A glutamine, neutral but able both to donate and to accept hydrogen bonds, stood out from a helix on our target, a DUF6894 domain-containing protein from Methylobacterium. Beside that helix ran an exposed strand edge. We started from a 93-residue minibinder that laid its fourth helix against the target's helix and paired its second strand with that edge. All the structures and binding outcomes here were computed, and none was measured.

The target sequence: MSRYFFDVDDDGVVQDDQGVELINLHLARNYAVRVAQDCASRHLSEGRNRSVAVSVRDPAGRRILKISLTCVIEDGASAHPLPR

The starting binder: MKLLKFFEPTEEIEEIAKKLAKAKKDGASEEEYNKLLRELRDLLKKEYGDEDEVNAGMLHLMTEFAAEDGEILAFFDEKTGYAVYITLTIEEN

In silico complex, binder last:
């Protein structure tokens, strides 16, 4: 069990002063991904290109993980076949 | 609009999302991959009924089940004509 802190950069940085008690870094990573997903989905409905970053800090204040999620929206006149 | 911070898909939705991830990993044709994307989208429409929530669900499920670090994922919203391109990057120290 460790306390992890999740700083969100989504059109401005919001530092996490409370943190979340999680069993390990794997769960902290999953939590950070979920936070990034929630932030990005809000902007997706507005039709705007957006980047969201979530930084995970340990109790010592060190940034140990950074999740970046970028959405690019292109109208159908310019649409390309789905990559991959 | 509903935020899906702790999204829990139904078993049916999760099954299709896992098929999508497997198809991507196995190098399935673009046609087969897009068929699975449409199936996933149709199931989300039944669950949420709102296009914005459906798109949020697509983003969540694709990044949870199909995303590989730094790769571009995409889905096409056939009703709006928008293509959405998603990149998820994870940096560890």
């Amino acid at each position: 069990m460790s306390r992890y802190f999740f700083d969100v950069d989504d059109d401005g940085v919001v530092q996490d002063d409370q943190g979340v008690e999680l069993i390990n870094l794997h769960l902290a990573r999953n939590y950070a991904v979920r936070v990034a997903q929630d932030c990005a989905s809000r902007h997706l409905s507005e039709g705007r290109n957006r980047s969201v970053a979530v930084s995970v800090r340990d109790p010592a204040g060190r940034r140990i993980l950074k999740i970046s999620l970028t959405c690019v929206i292109e109208d159908g006149a310019s649409a390309h076949p789905l990559p991959r | 609009m509903k935020l899906l911070k702790f999204f829990e898909p139904t078993e049916e939705i999760e099954e299709i999302a896992k098929k999508l991830a497997k198809a991507k990993k196995d190098g399935a044709s673009e046609e087969e991959y897009n068929k699975l994307l449409r199936e996933l989208r149709d199931l989300l429409k039944k669950e949420y009924g709102d296009e914005d929530e459906v798109n949020a669900g697509m983003l969540h499920l694709m990044t949870e089940f199909a995303a590989e670090d730094g790769e571009i994922l995409a889905f096409f919203d056939e009703k709006t004509g928008y293509a959405v391109y998603i990149t998820l990057t994870i940096e560890e120290n």

The glutamine was the target's Gln37. A script chose the swaps, making them in whichever binder was the current lead.

## Trial 1: L59F+A74N

The binder's Leu59 rested against the target's Gln37, Ala40 and Leu44, and its Ala74 against Leu82 and Pro83. The predicted consequence of L59F+A74N was a large loss in binding. Phe59 kept the same partners, while Asn74 lost Pro83. The ring may have fitted poorly, or the polar amide may have disliked its nonpolar neighbours; the trial could not separate the two.

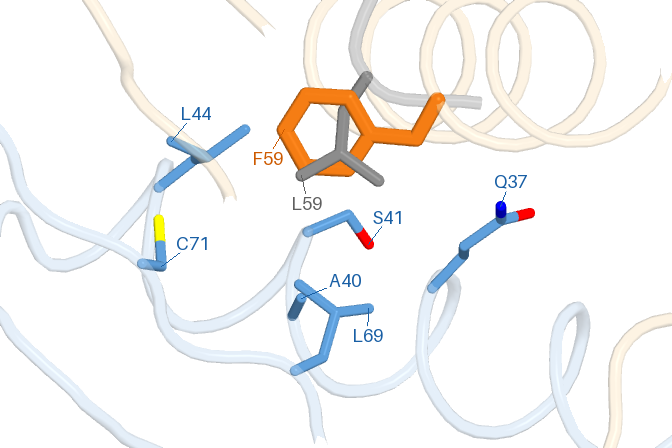
L59F near the target's Gln37, Ala40 and Leu44, with the old side chain gray, the new one orange and target residues blue. These views use one predicted model apiece and draw its polar contacts as dashes; the text goes by what most predictions agree on, which may be fewer bonds.

## Trial 2: G81I

The binder's Gly81 made a backbone hydrogen bond with the target's Gly76. With G81I, the modelled complex weakened sharply, and no reliable arrangement emerged. Glycine allows close approaches and backbone angles that a branched residue might not manage, though here that remained a guess.

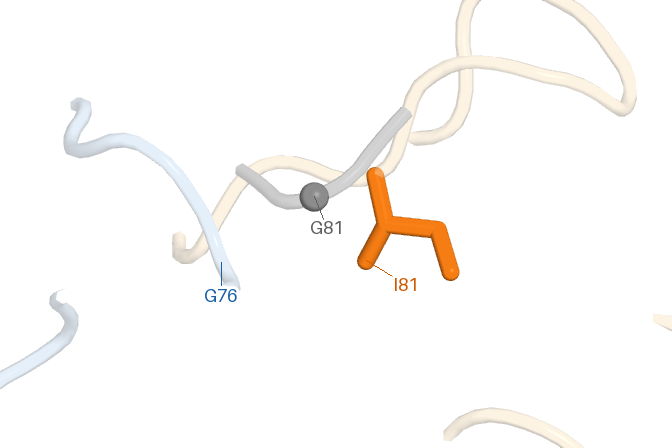
G81I beside the target's Gly76.

## Trial 3: K5L+G81A

The binder's Lys5 grazed the target's Asp38, and Gly81 again bonded to Gly76. In simulations, K5L+G81A was predicted to bind far less favorably than the current lead. Leu5 found no lasting partner, while Ala81 kept the backbone bond, so the contacts explained little. Two losses involving position 81 suggested a need for glycine, although removing a positive charge near Asp38 could also have mattered.

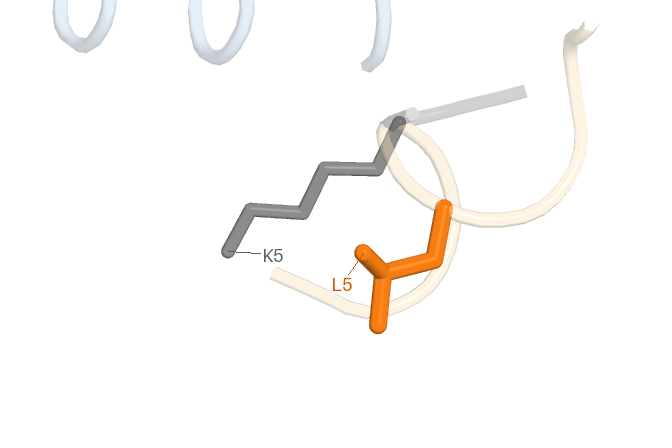
K5L, with the old binder overlaid on the new pose and no target residue near enough to draw.

## Trial 4: H60Y+Y82K

The binder's His60 lay against the target's Gln37 and hydrogen-bonded to it, while its Tyr82 covered Ile73, Glu74 and Asp75. By the model's reckoning, H60Y+Y82K was a stronger binder, and it became the current lead.

Tyr60 leaned on Arg34 and Gln37 and hydrogen-bonded to Asp38, although the binder's Glu64 lost its salt bridge to Arg34. Lys82 kept its predecessor's neighbours. Tyrosine's longer reach and hydroxyl plausibly suited the polar helix, and lysine the acidic strand, but neither swap could claim the credit alone.

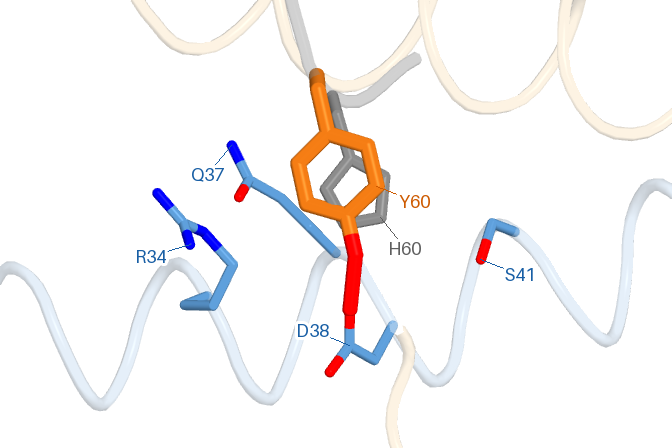
H60Y among the target's Arg34, Gln37, Asp38 and Ser41.

## Trial 5: A83W+E91W

The binder's Ala83 and Glu91 paired through their backbones with the target's Glu74 and Lys66. A83W+E91W made essentially no difference to predicted binding. Both pairings survived, with Trp83 spreading over Glu74, Leu82 and Pro83, and Trp91 over Lys66 and Ser68. Contacts slipped along the target's helix, however, and the extra coverage brought no net benefit.

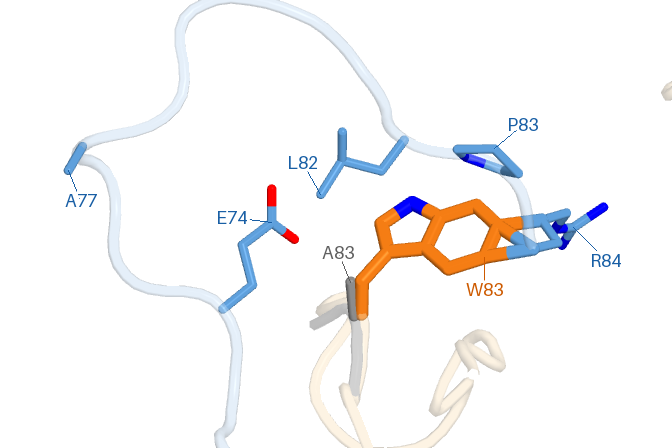
A83W with the target's Glu74, Leu82 and Pro83.

## Trial 6: L3F

The binder's Leu3 only brushed the target's Asp38. After L3F, the modelled complex held as before. Phe3 made no persistent contact, suggesting that this position was too peripheral for a ring to help.

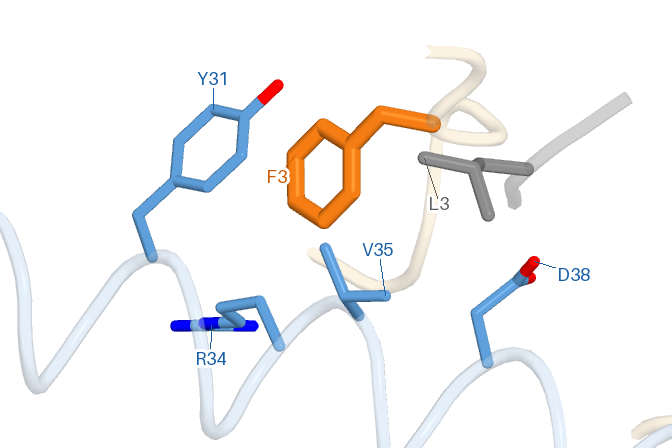
L3F near the target's Tyr31, Arg34, Val35 and Asp38.

## Trial 7: F6Y+N93D

The binder's Phe6 skimmed the target's Arg34, and its terminal Asn93 hydrogen-bonded to the backbones of Arg63 and Ile64. In simulations of the complex, F6Y+N93D had about the same computed affinity as the current lead. Tyr6 stayed marginal, while Asp93 traded the bond to Arg63's backbone for a salt bridge with that residue. Water competes for exposed charges, which may have made this an even exchange.

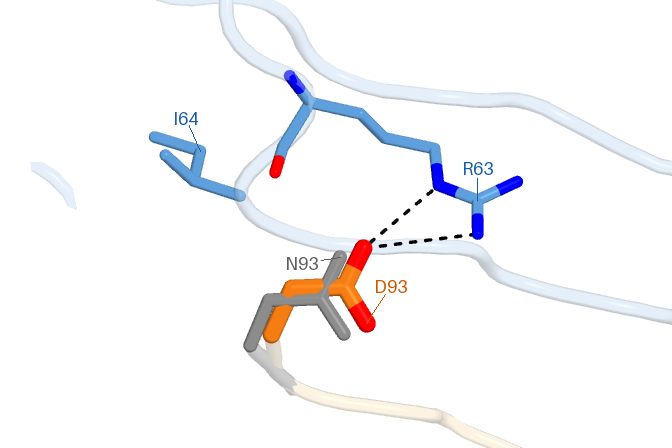
N93D beside the target's Arg63 and Ile64.

## Trial 8: A28S

The binder's Ala28 sat in a loop, without regular target contact. The model rated A28S about as good a binder as the current lead. Ser28 also stayed clear of the target, and contacts gained elsewhere apparently counted for little.

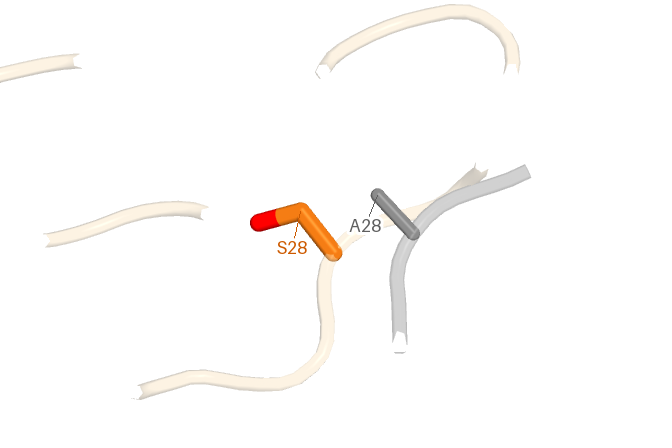
A28S, with no target residue close enough to show.

## Trial 9: L59A

In the current lead, the binder's Leu59 pressed on the target's Gln37 and Ala40. For L59A, the predicted result was a large loss. Ala59 scarcely reached Leu44 and Cys71; the binder's Ala56 picked up contacts, but its Thr63 lost a hydrogen bond to Gln37. Leucine probably filled the space between the target's helix and strand. Together with the earlier phenylalanine variant, this hinted at a narrow tolerance for size and shape.

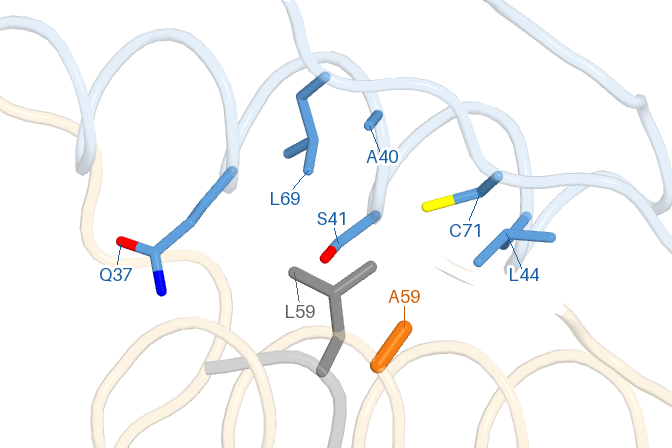
L59A amid the target's Gln37, Ala40, Leu44 and Cys71.

## Trial 10: K24V+A83I

The binder's Lys24 had no stable target partner, and Ala83 paired with the target's Glu74. With K24V+A83I, the computed complex stayed about as strong. Val24 remained out of contact, while Ile83 kept the pairing and reached Gly76 and Pro81. The backbone seemed to do the work at position 83.

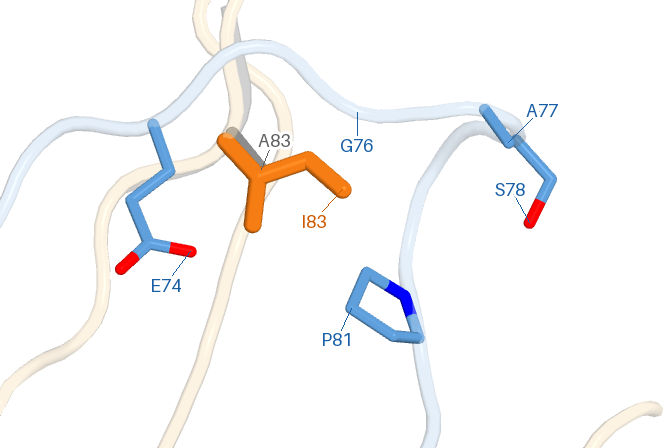
A83I near the target's Glu74, Gly76 and Pro81.

## Trial 11: N55V

The binder's Asn55 lay against the target's Leu44. From the simulations, N55V was expected to bind much less favorably. Val55 hardly met Leu44, and the binder's Asp52 lost Ser45. Although valine is hydrophobic, it branches close to the backbone, which may have limited its reach or disturbed the helix.

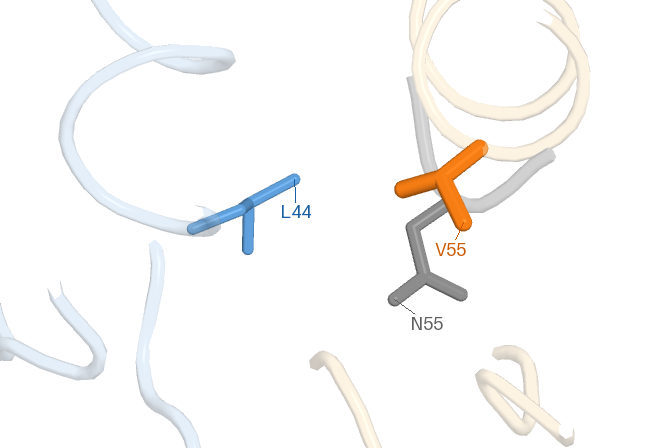
N55V opposite the target's Leu44.

## Trial 12: F76L+L88E

The binder's Phe76 grazed the target's Gly76, and its Leu88 rested on Leu69. The model judged F76L+L88E a weaker binder. Leu76 reached Arg84, but Glu88 only skirted Val33, Ser68 and Leu69. Putting a charge into a hydrophobic contact was the likelier cause, though neither swap was tested alone.

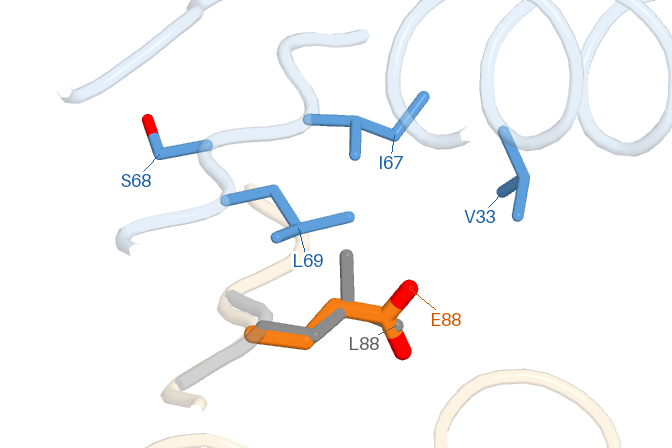
L88E near the target's Val33, Ser68 and Leu69.

## Trial 13: T63D

The binder's Thr63 hydrogen-bonded to the target's Gln37. T63D brought a large predicted loss. Asp63 lacked that bond and made only glancing contact with Val33, Arg34 and Gln37. A carboxylate cannot donate a hydrogen bond as a hydroxyl can, and it was probably costly to shield from water here.

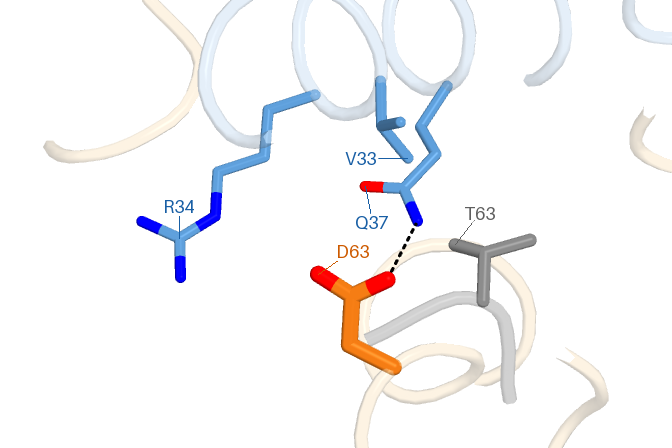
T63D by the target's Val33, Arg34 and Gln37, with the old binder overlaid on the new pose.

## Trial 14: A56N

The binder's Ala56 just touched the target's Ser41. Owing to A56N, the modelled complex weakened. Asn56 pressed on Ser41, while the binder's Asp52, Asn55 and Tyr60 lost their respective contacts with Ser45, Leu44 and Arg34. The larger side chain may have wedged the helices apart.

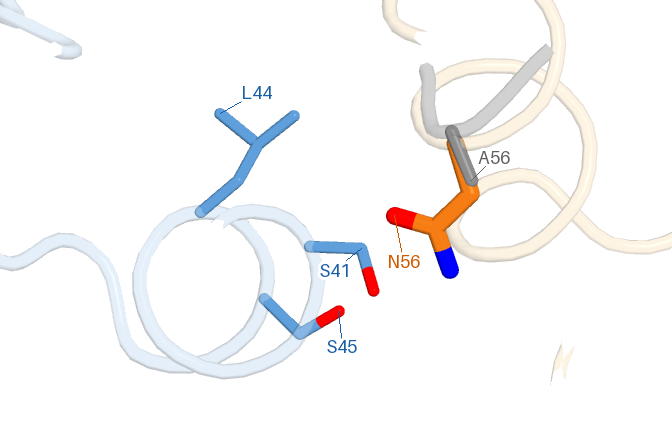
A56N facing the target's Ser41, Leu44 and Ser45.

## Trial 15: K82D

The binder's Lys82 lay across the target's Ile73, Glu74 and Asp75. In simulations, K82D was predicted to bind about as favorably as the current lead. Asp82 kept the same neighbours despite the reversed charge. That argued against charge attraction as the source of the gain from H60Y+Y82K.

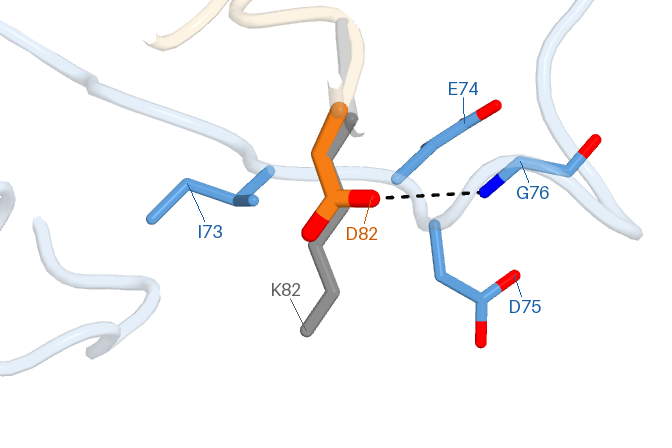
K82D alongside the target's Ile73, Glu74 and Asp75.

## Trial 16: L4T+T89H

The binder's Leu4 brushed the target's Asp38 and Ser41, and Thr89 paired with Ser68 through its backbone. By the model's estimate, L4T+T89H matched the current lead. Thr4 stayed on the fringe and His89 preserved the pairing, so neither side chain appeared to carry much weight.

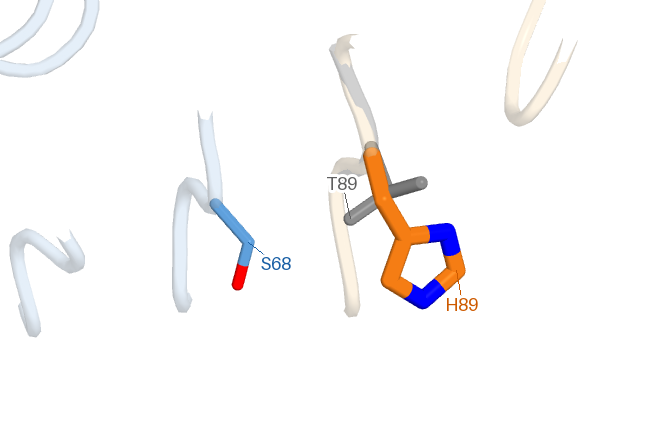
T89H beside the target's Ser68.

## Trial 17: T87K

The binder's Thr87 shared a backbone hydrogen bond with the target's Thr70. The predicted consequence of T87K was a gain, and this variant became the current lead. Lys87 kept the bond without finding a new partner, while the binder's Ala74 gained contact with the target's Leu82. This swap alone was responsible, but the local contacts did not show why.

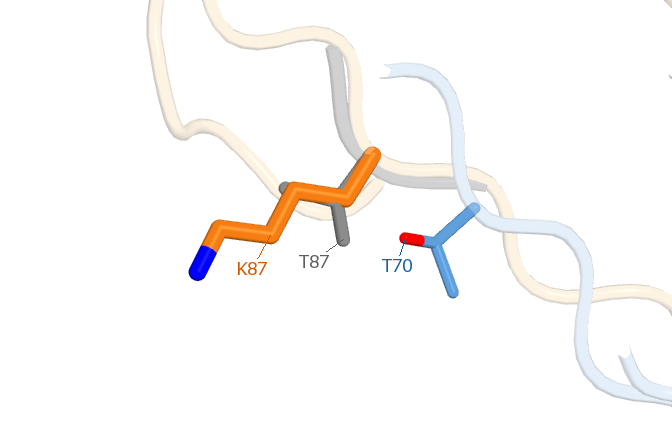
T87K beside the target's Thr70.

## Trial 18: Y60A+A83I

The binder's Tyr60 leaned on the target's Gln37 and hydrogen-bonded to Asp38, while Ala83 paired with Glu74 and touched Leu82. With Y60A+A83I, the modelled complex weakened. Ala60 made a backbone hydrogen bond to Gln37 but lost Asp38, and Ile83 added contact with Gly76. The binder's Glu64 regained its salt bridge to Arg34, evidently without compensating. Since A83I had been tolerated earlier, suspicion fell on the missing tyrosine.

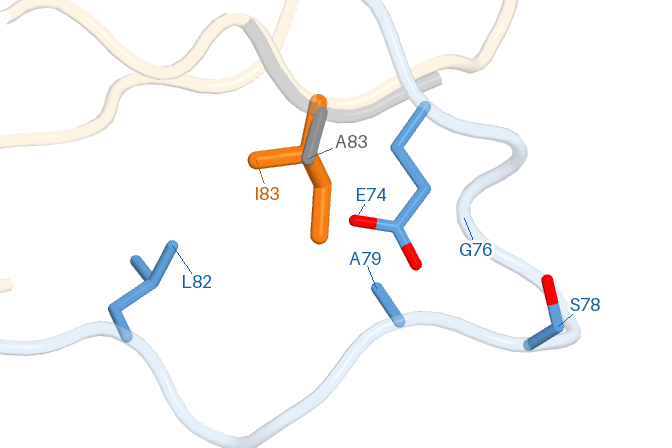
A83I near the target's Glu74, Gly76 and Leu82.

## Trial 19: Y60A

Y60A alone replaced the binder's tyrosine that met the target's Gln37 and Asp38. In simulations, this variant was predicted to bind less favorably than the current lead. Ala60 only grazed Gln37 and had no bond to Asp38. This isolated the value of Tyr60, probably a combination of its ring and hydroxyl.

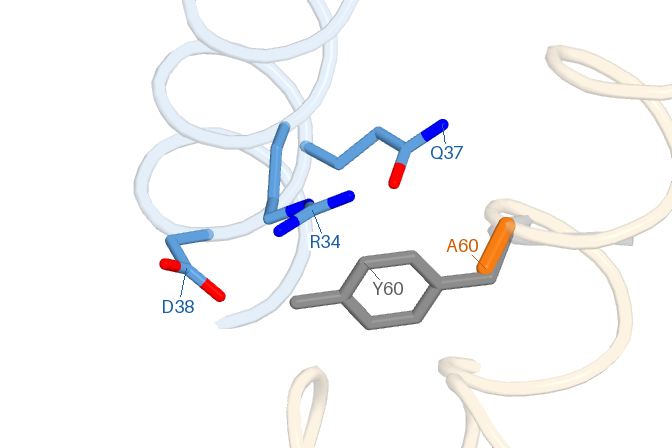
Y60A facing the target's Arg34, Gln37 and Asp38.

## What the target wanted

The best design carried H60Y+Y82K+T87K. Its predicted binding was far better than the starting binder's, and its interface was modelled with confidence.

The final binder: MKLLKFFEPTEEIEEIAKKLAKAKKDGASEEEYNKLLRELRDLLKKEYGDEDEVNAGMLYLMTEFAAEDGEILAFFDEKTGKAVYIKLTIEEN

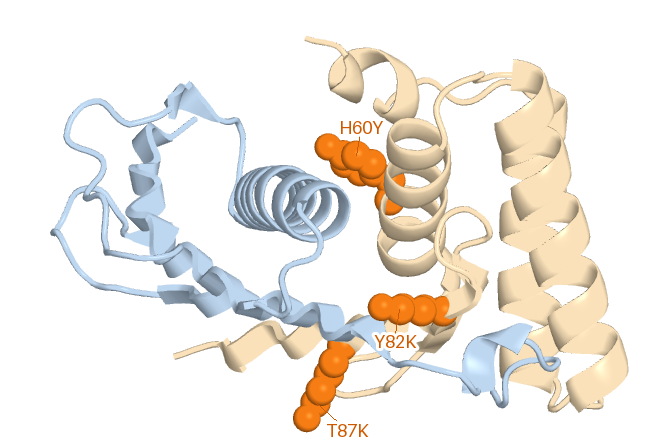
The final complex, with the target pale blue, the binder pale orange and side chains changed from the start as orange spheres.

Against the target's helix, the predictions favored a close fit from the binder's fourth helix: Asn55 on Leu44, a small Ala56 opposite Ser41, a space-filling Leu59 by Ala40, Tyr60 reaching Asp38, and a neutral hydroxyl on Thr63 for Gln37. They disfavored valine at 55, asparagine at 56, alanine at 59 or 60, and an acid at 63.

Along the target's strand, the predictions favored continuous backbone pairing through binder positions 83, 85, 87, 89 and 91. Side chains at 82, 83, 89 and 91 could vary, and lysine was preferred to threonine at 87 for unclear reasons. The safer choices were glycine at 81 and a hydrophobic residue at 88, facing the target's Leu69. Added bulk or salt bridges around the rim brought no predicted reward, and were no substitute for keeping the helix snug and the strand paired.